# Editing a minibinder against a uracil-DNA glycosylase-like protein

The target is a uracil-DNA glycosylase-like domain-containing protein from the Parcubacteria group.

Target sequence: MGTQPVLLVVLQCPWKRGKLQKWHPAVWRKEFRASRTGTCLFREVLPLRLYRIRFANANPLLADMPSGVFPPDAAHIKRRIRAVHQNIILVCGAVAKESLRKLVPGVPIVLMPHPASRSLSKETTKKIKKRLVRRHSFS

Starting binder sequence: QSLRDSPLLAPMVRSTMKLIGLDSPEAVKEIIKFGRVSKTDKEFKKAVMDYYKGSDNETQNTMEDFADGLIEDLQ

Predicted complex (target, then binder):
């Protein structure tokens, strides 16, 4: 049974592959996991044995290119948080942080730089992962 | 409002499951059936998650996102 706590990862990674025009969480998840950014996050940051991992983009709109940028959509994030029933939130980057600015999710929040950021070091990803592991001990 | 009555249920299940690579004919048929027989979104989501209970965590997470997305899209 899925009794593991849920980690919701919020980030802005809005580009699409193929002809998908609207963000669908399952389709986006598959494409994101196959990306270099997603592979790094799953390998270096996420404690996959401790949490069920769910995702939200800061905006549900999709761009044709990774350089596409949409503003954060707080209403979308509010709906996603209500649907996911997460125990902890990992917030990656400024756009995701802004999407949560006026929300009080009622669960712990861990911040990190966006996984594609040039400033994200291996040391930082290890620290973030350890913090997520420690938070599991207190849940 | 109701997944059961939507004429878009079957085509959306087929197309979305194909995009995520989980579209075996058996799985697609069962997911459509769950949409037709469930009286509430909660019952539908439970049926989907029960069907994938023995699958790896990533598949289960993907299918939970699938159910949430389908429910939202067909409201």
């Amino acid at each position: 049974m899925g009794t593991q706590p849920v980690l919701l990862v919020v980030l802005q990674c809005p580009w699409k592959r193929g002809k998908l025009q609207k963000w669908h969480p399952a389709v986006w998840r598959k494409e994101f996991r196959a990306s270099r950014t997603g592979t790094c996050l799953f390998r270096e940051v996420l404690p996959l044995r401790l949490y069920r991992i769910r995702f939200a983009n800061a905006n549900p709109l999709l761009a044709d290119m990774p350089s596409g940028v949409f503003p954060p959509d707080a209403a979308h994030i509010k709906r996603r948080i209500r649907a996911v029933h997460q125990n902890i939130i990992l917030v990656c980057g400024a756009v995701a942080k802004e999407s949560l600015r006026k929300l009080v999710p009622g669960v712990p929040i861990v911040l990190m730089p966006h996984p594609a950021s040039r400033s994200l070091s291996k040391e930082t990803t290890k620290k973030i992962k350890k913090r997520l592991v420690r938070r599991h001990s207190f849940s | 409002q109701s997944l059961r009555d939507s004429p878009l249920l079957a085509p959306m299940v087929r197309s979305t499951m194909k995009l995520i690579g989980l579209d075996s004919p058996e799985a697609v048929k069962e997911i459509i059936k769950f949409g037709r027989v469930s009286k509430t979104d909660k019952e539908f989501k439970k049926a989907v998650m029960d069907y994938y209970k023995g699958s790896d965590n990533e598949t289960q997470n993907t299918m939970e996102d699938f159910a949430d997305g389908l429910i939202e899209d067909l409201q």

All structures and binding outcomes here are computational estimates, and none has been measured.

1. What does F66L do in the binder's fourth helix? Prediction: It destabilizes the complex. F66 rests against target H24, whereas the leucine candidate cannot be placed reliably on the target. An aromatic ring may suit the histidine better than a smaller, aliphatic side chain. The starting design remains the running best.

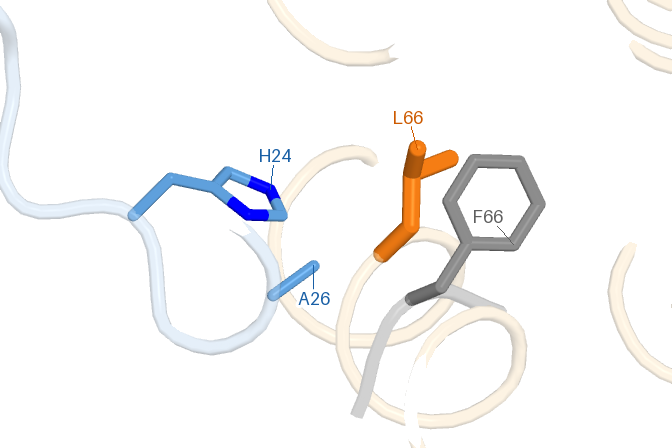
F66L beside target H24 and A26, with the old side chain gray, the new one orange and target residues blue. These views use one predicted model apiece and draw its polar contacts as dashes; the text follows the consensus of the predictions, so the two can differ.

2. How does N61D, in the same helix, affect the complex? Prediction: The edit strongly stabilizes it. N61 lies against target R29 and hydrogen-bonds to R52. D61 forms salt bridges with both arginines, leans on R52 and hydrogen-bonds to the target's I53 backbone. Negative charge probably suits this basic patch. Binder N57 and Q60 also gain contact with R52, while binder E64 loses its salt bridge there. This candidate becomes the running best.

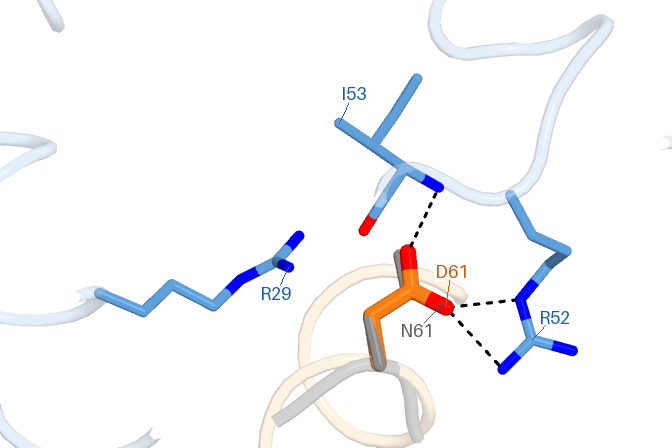
N61D with target R29, R52 and I53.

3. What follows from T16E in the binder's first helix? Prediction: The complex is greatly destabilized, and the edit is dropped. T16 sits against target H24, but glutamate yields no trustworthy bound model. A longer, charged side chain may fit this spot poorly.

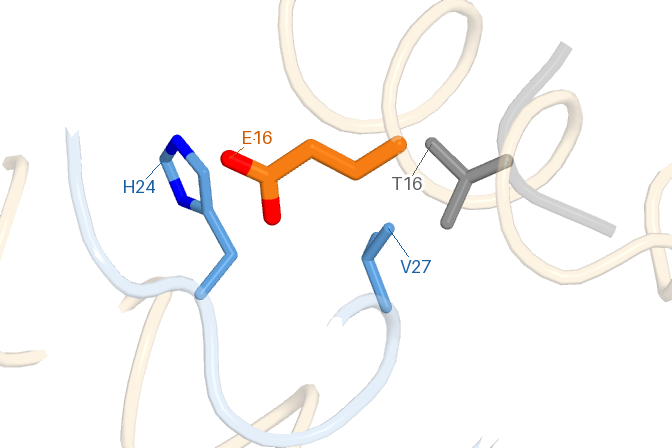
T16E near target H24 and V27.

4. What about T16I at that position? Prediction: It stabilizes the complex. Isoleucine keeps threonine's contact with target H24, perhaps offering the ring a better nonpolar surface. Elsewhere, binder N57 gains a hydrogen bond to the target's L48 backbone, binder D61 settles against target I53, and binder E64 regains its salt bridge with target R52. The running best now carries N61D and T16I.

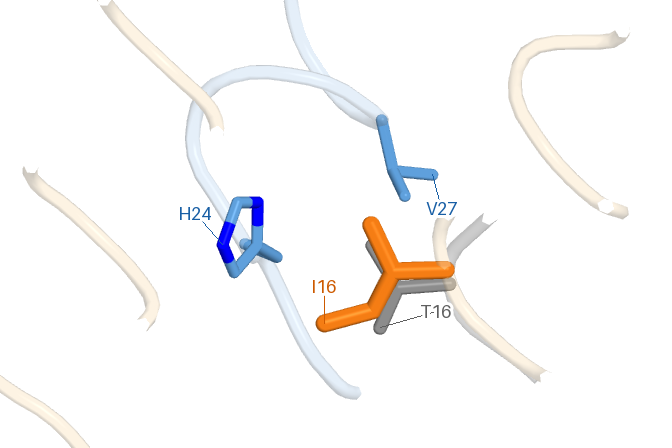
T16I near target H24 and V27.

5. How does I20M, also in the first helix, fare? Prediction: Methionine sharply destabilizes the complex. I20 touches target A26 and V27, while M20 keeps only A26. The branched isoleucine seems to match this small hydrophobic patch better than a flexible chain does, and it stays.

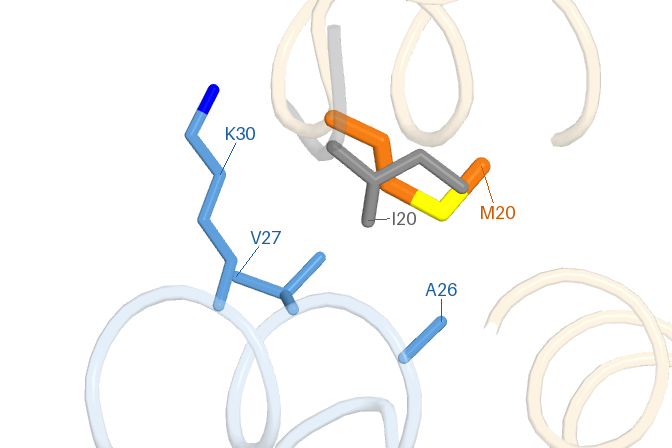
I20M with target A26, V27 and K30.

6. What is the effect of T62N in the fourth helix? Prediction: It strongly destabilizes the complex and is set aside. T62 only grazes target A26 and R29, and N62 forms a hydrogen bond to R29. That apparent gain does not explain the outcome.

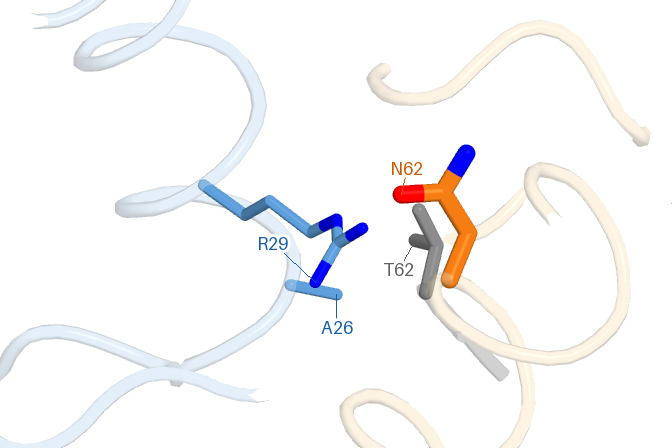
T62N beside target A26 and R29.

7. What happens with D61N, which restores the binder's original residue? Prediction: A large destabilization follows, so D61 stays. Asparagine still touches target R29 and hydrogen-bonds to R52 and the I53 backbone, but the salt bridges and the packing against R52 and I53 disappear. Binder F66 and L70 also lose backbone hydrogen bonds to target H24. Since the two side chains are similar in size, charge is the likely difference.

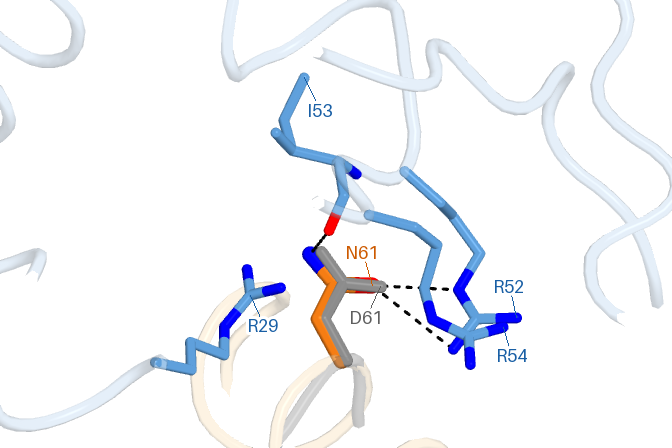
D61N among target R29, R52, I53 and R54.

8. How does the complex respond to D61F? Prediction: It is heavily destabilized, and the running best is unchanged. No dependable binding arrangement emerges. Phenylalanine cannot replace aspartate's salt bridges to target R29 and R52, and its ring may crowd the site.

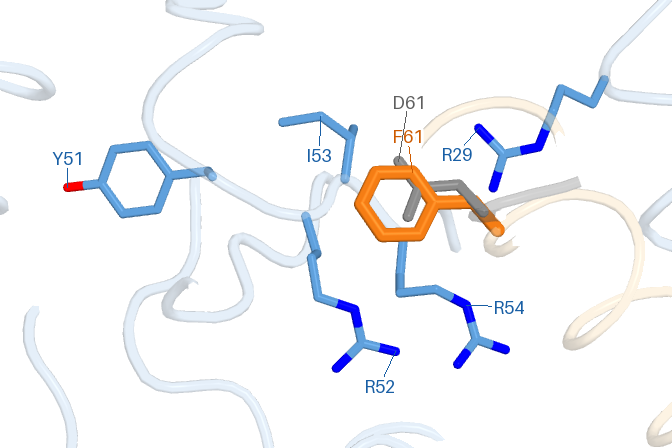
D61F with target R29, Y51, R52, I53 and R54.

9. What does N57Q, lengthening an amide in the fourth helix, do? Prediction: The edit greatly destabilizes the complex. Glutamine remains against target R52 but loses asparagine's hydrogen bonds to target Q4 and the L48 backbone. Binder D61 also loses its hold on target I53, and binder D65 its salt bridge to target R29. The extra methylene may misplace the amide and disturb nearby contacts. N57 is kept.

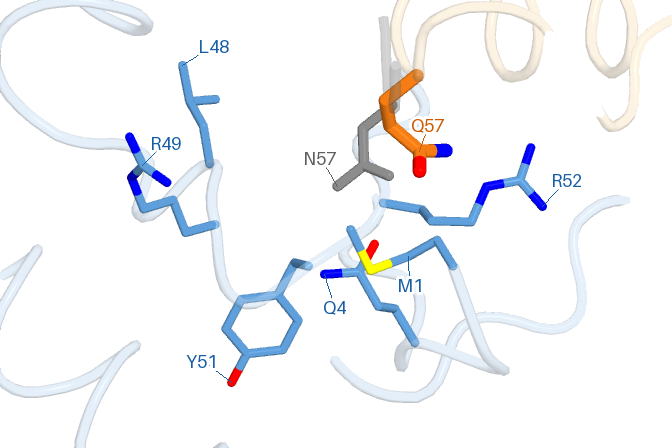
N57Q with target M1, Q4, L48, R49, Y51 and R52.

10. What comes of D68Q, farther along that helix? Prediction: The complex is strongly destabilized, so D68 remains. Its salt bridge with target R54 gives way to a glutamine contact with target A83, apparently a poor substitute for charge pairing. Binder N57, D61 and E64 also lose contacts with target L48, I53 and R52, respectively.

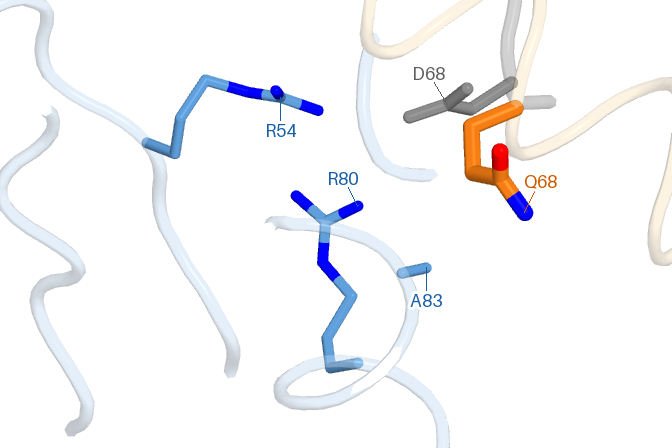
D68Q near target R54, R80 and A83.

11. How does E58K, a charge reversal in the fourth helix, fare? Prediction: It severely destabilizes the complex and is discarded. E58 forms salt bridges with target R29 and R33. The lysine candidate's placement is uncertain, but repulsion from those arginines is a plausible cause.

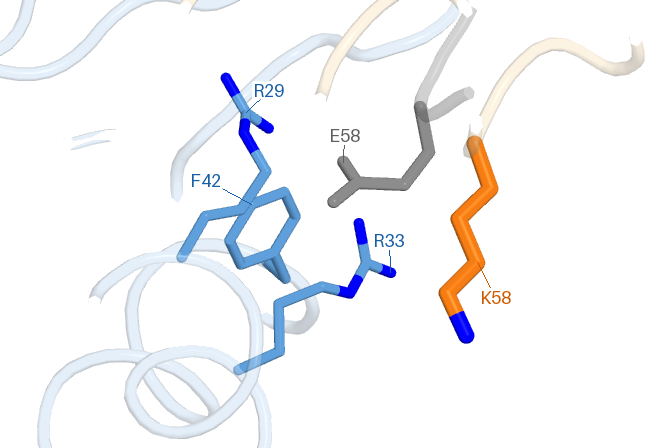
E58K with target R29, R33 and F42.

12. What does D65Q, in the same helix, change? Prediction: This candidate's complex is greatly destabilized. D65 nestles against target P25 and A26 and forms salt bridges with R29, R54 and R80. Glutamine gives no reliable bound structure, possibly because a longer, neutral side chain cannot serve this arginine cluster. D65 stays.

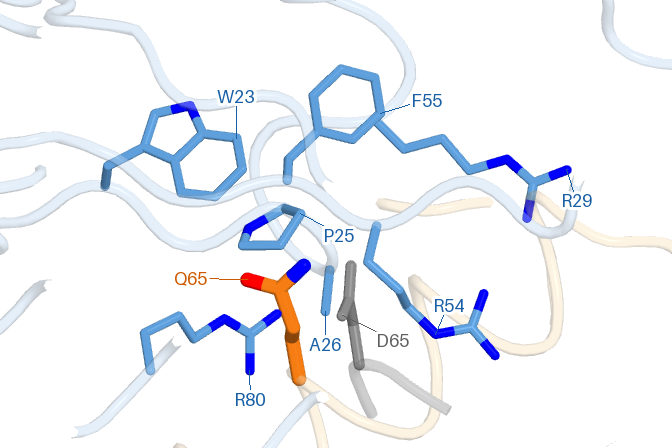
D65Q among target residues including P25, A26, R29, R54 and R80.

13. What results from T62K in the fourth helix? Prediction: Lysine strongly destabilizes the complex and is not kept. Threonine's light contact with target A26 and R29 is replaced by an arrangement too uncertain to interpret. Positive charge beside R29 may be unfavorable.

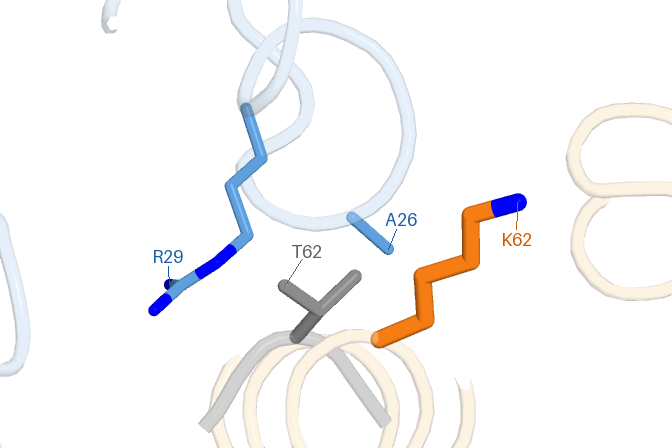
T62K beside target A26 and R29.

14. How does D65P, within that helix, affect the complex? Prediction: The destabilization is large, and the running best stands. The candidate has no well-defined position on the target. Proline removes the charge that pairs with target R29, R54 and R80 and, lacking a backbone amide hydrogen, may also distort the helix.

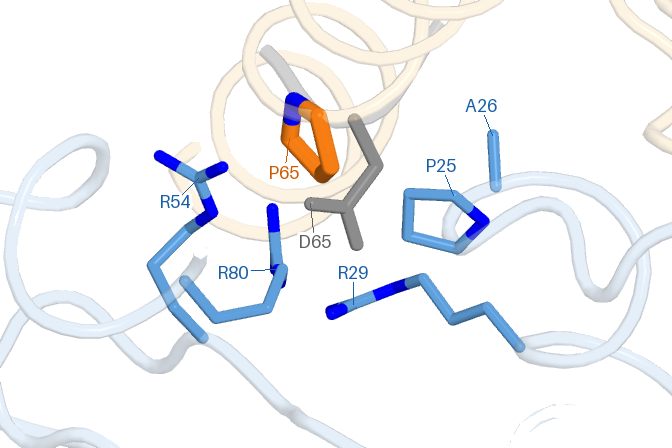
D65P with target P25, A26, R29, R54 and R80.

15. What about D61W, one helical turn earlier? Prediction: It sharply destabilizes the complex, so aspartate is retained. As with phenylalanine, no convincing bound model appears. Added bulk and the loss of salt bridges to target R29 and R52 could both contribute.

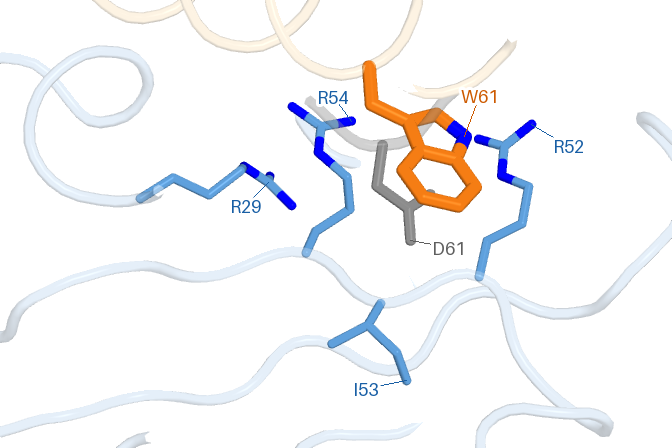
D61W among target R29, R52, I53 and R54.

16. What does T62Y do at the neighboring position? Prediction: Tyrosine stabilizes the complex. Where threonine only brushes target A26 and R29, Y62 lies against R29 and K30, probably using its ring to cover their aliphatic stems. The backbone of binder L19 gains a hydrogen bond to target K30, although binder E58 loses its salt bridge to R29 and its packing against R33. This candidate becomes the running best.

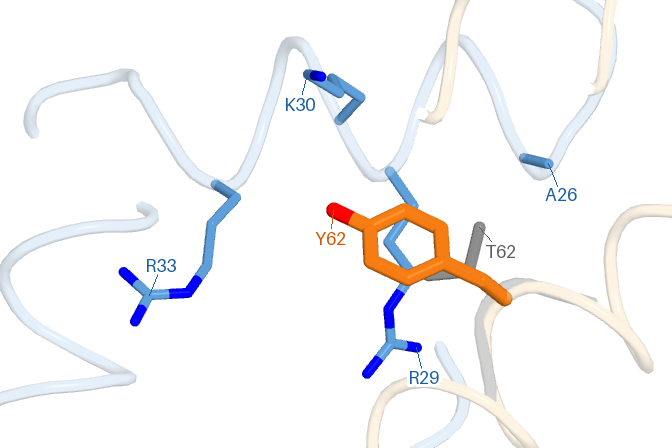
T62Y with target A26, R29, K30 and R33.

The overall best design carries T16I, N61D and T62Y, which together are predicted to stabilize the complex greatly relative to the start.

Final binder sequence: QSLRDSPLLAPMVRSIMKLIGLDSPEAVKEIIKFGRVSKTDKEFKKAVMDYYKGSDNETQDYMEDFADGLIEDLQ

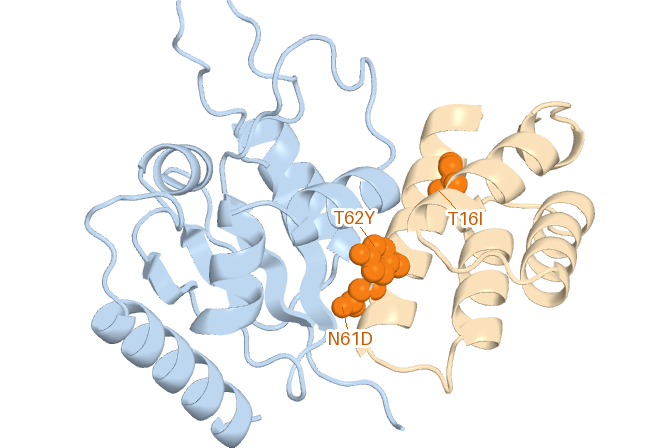
The whole final complex, with the target pale blue, the binder pale orange and the side chains changed by T16I, N61D and T62Y as orange spheres.

The predictions favor a binder whose fourth helix presents an acidic face to the target's arginines. Binder D61 pairs with target R29 and R52, D65 with R29 and R54, D68 with R54, and E58 with R33. Position 61 gives the clearest evidence, since aspartate outperforms asparagine in both directions of the swap. Binder E64 and D73 also form modelled salt bridges, though neither is tested by an edit.

Around these charges, the predictions favor particular shapes. On the binder, these are isoleucine at 16 and phenylalanine at 66 against target H24, isoleucine at 20 against target A26, a short amide at 57 near target Q4, and tyrosine at 62 across target R29 and K30. They argue against neutralizing or reversing the tested acids, including aromatic rings at 61 and proline at 65. They also disfavor glutamate at 16, lysine or asparagine at 62, and even the conservative-looking edits I20M, N57Q and F66L.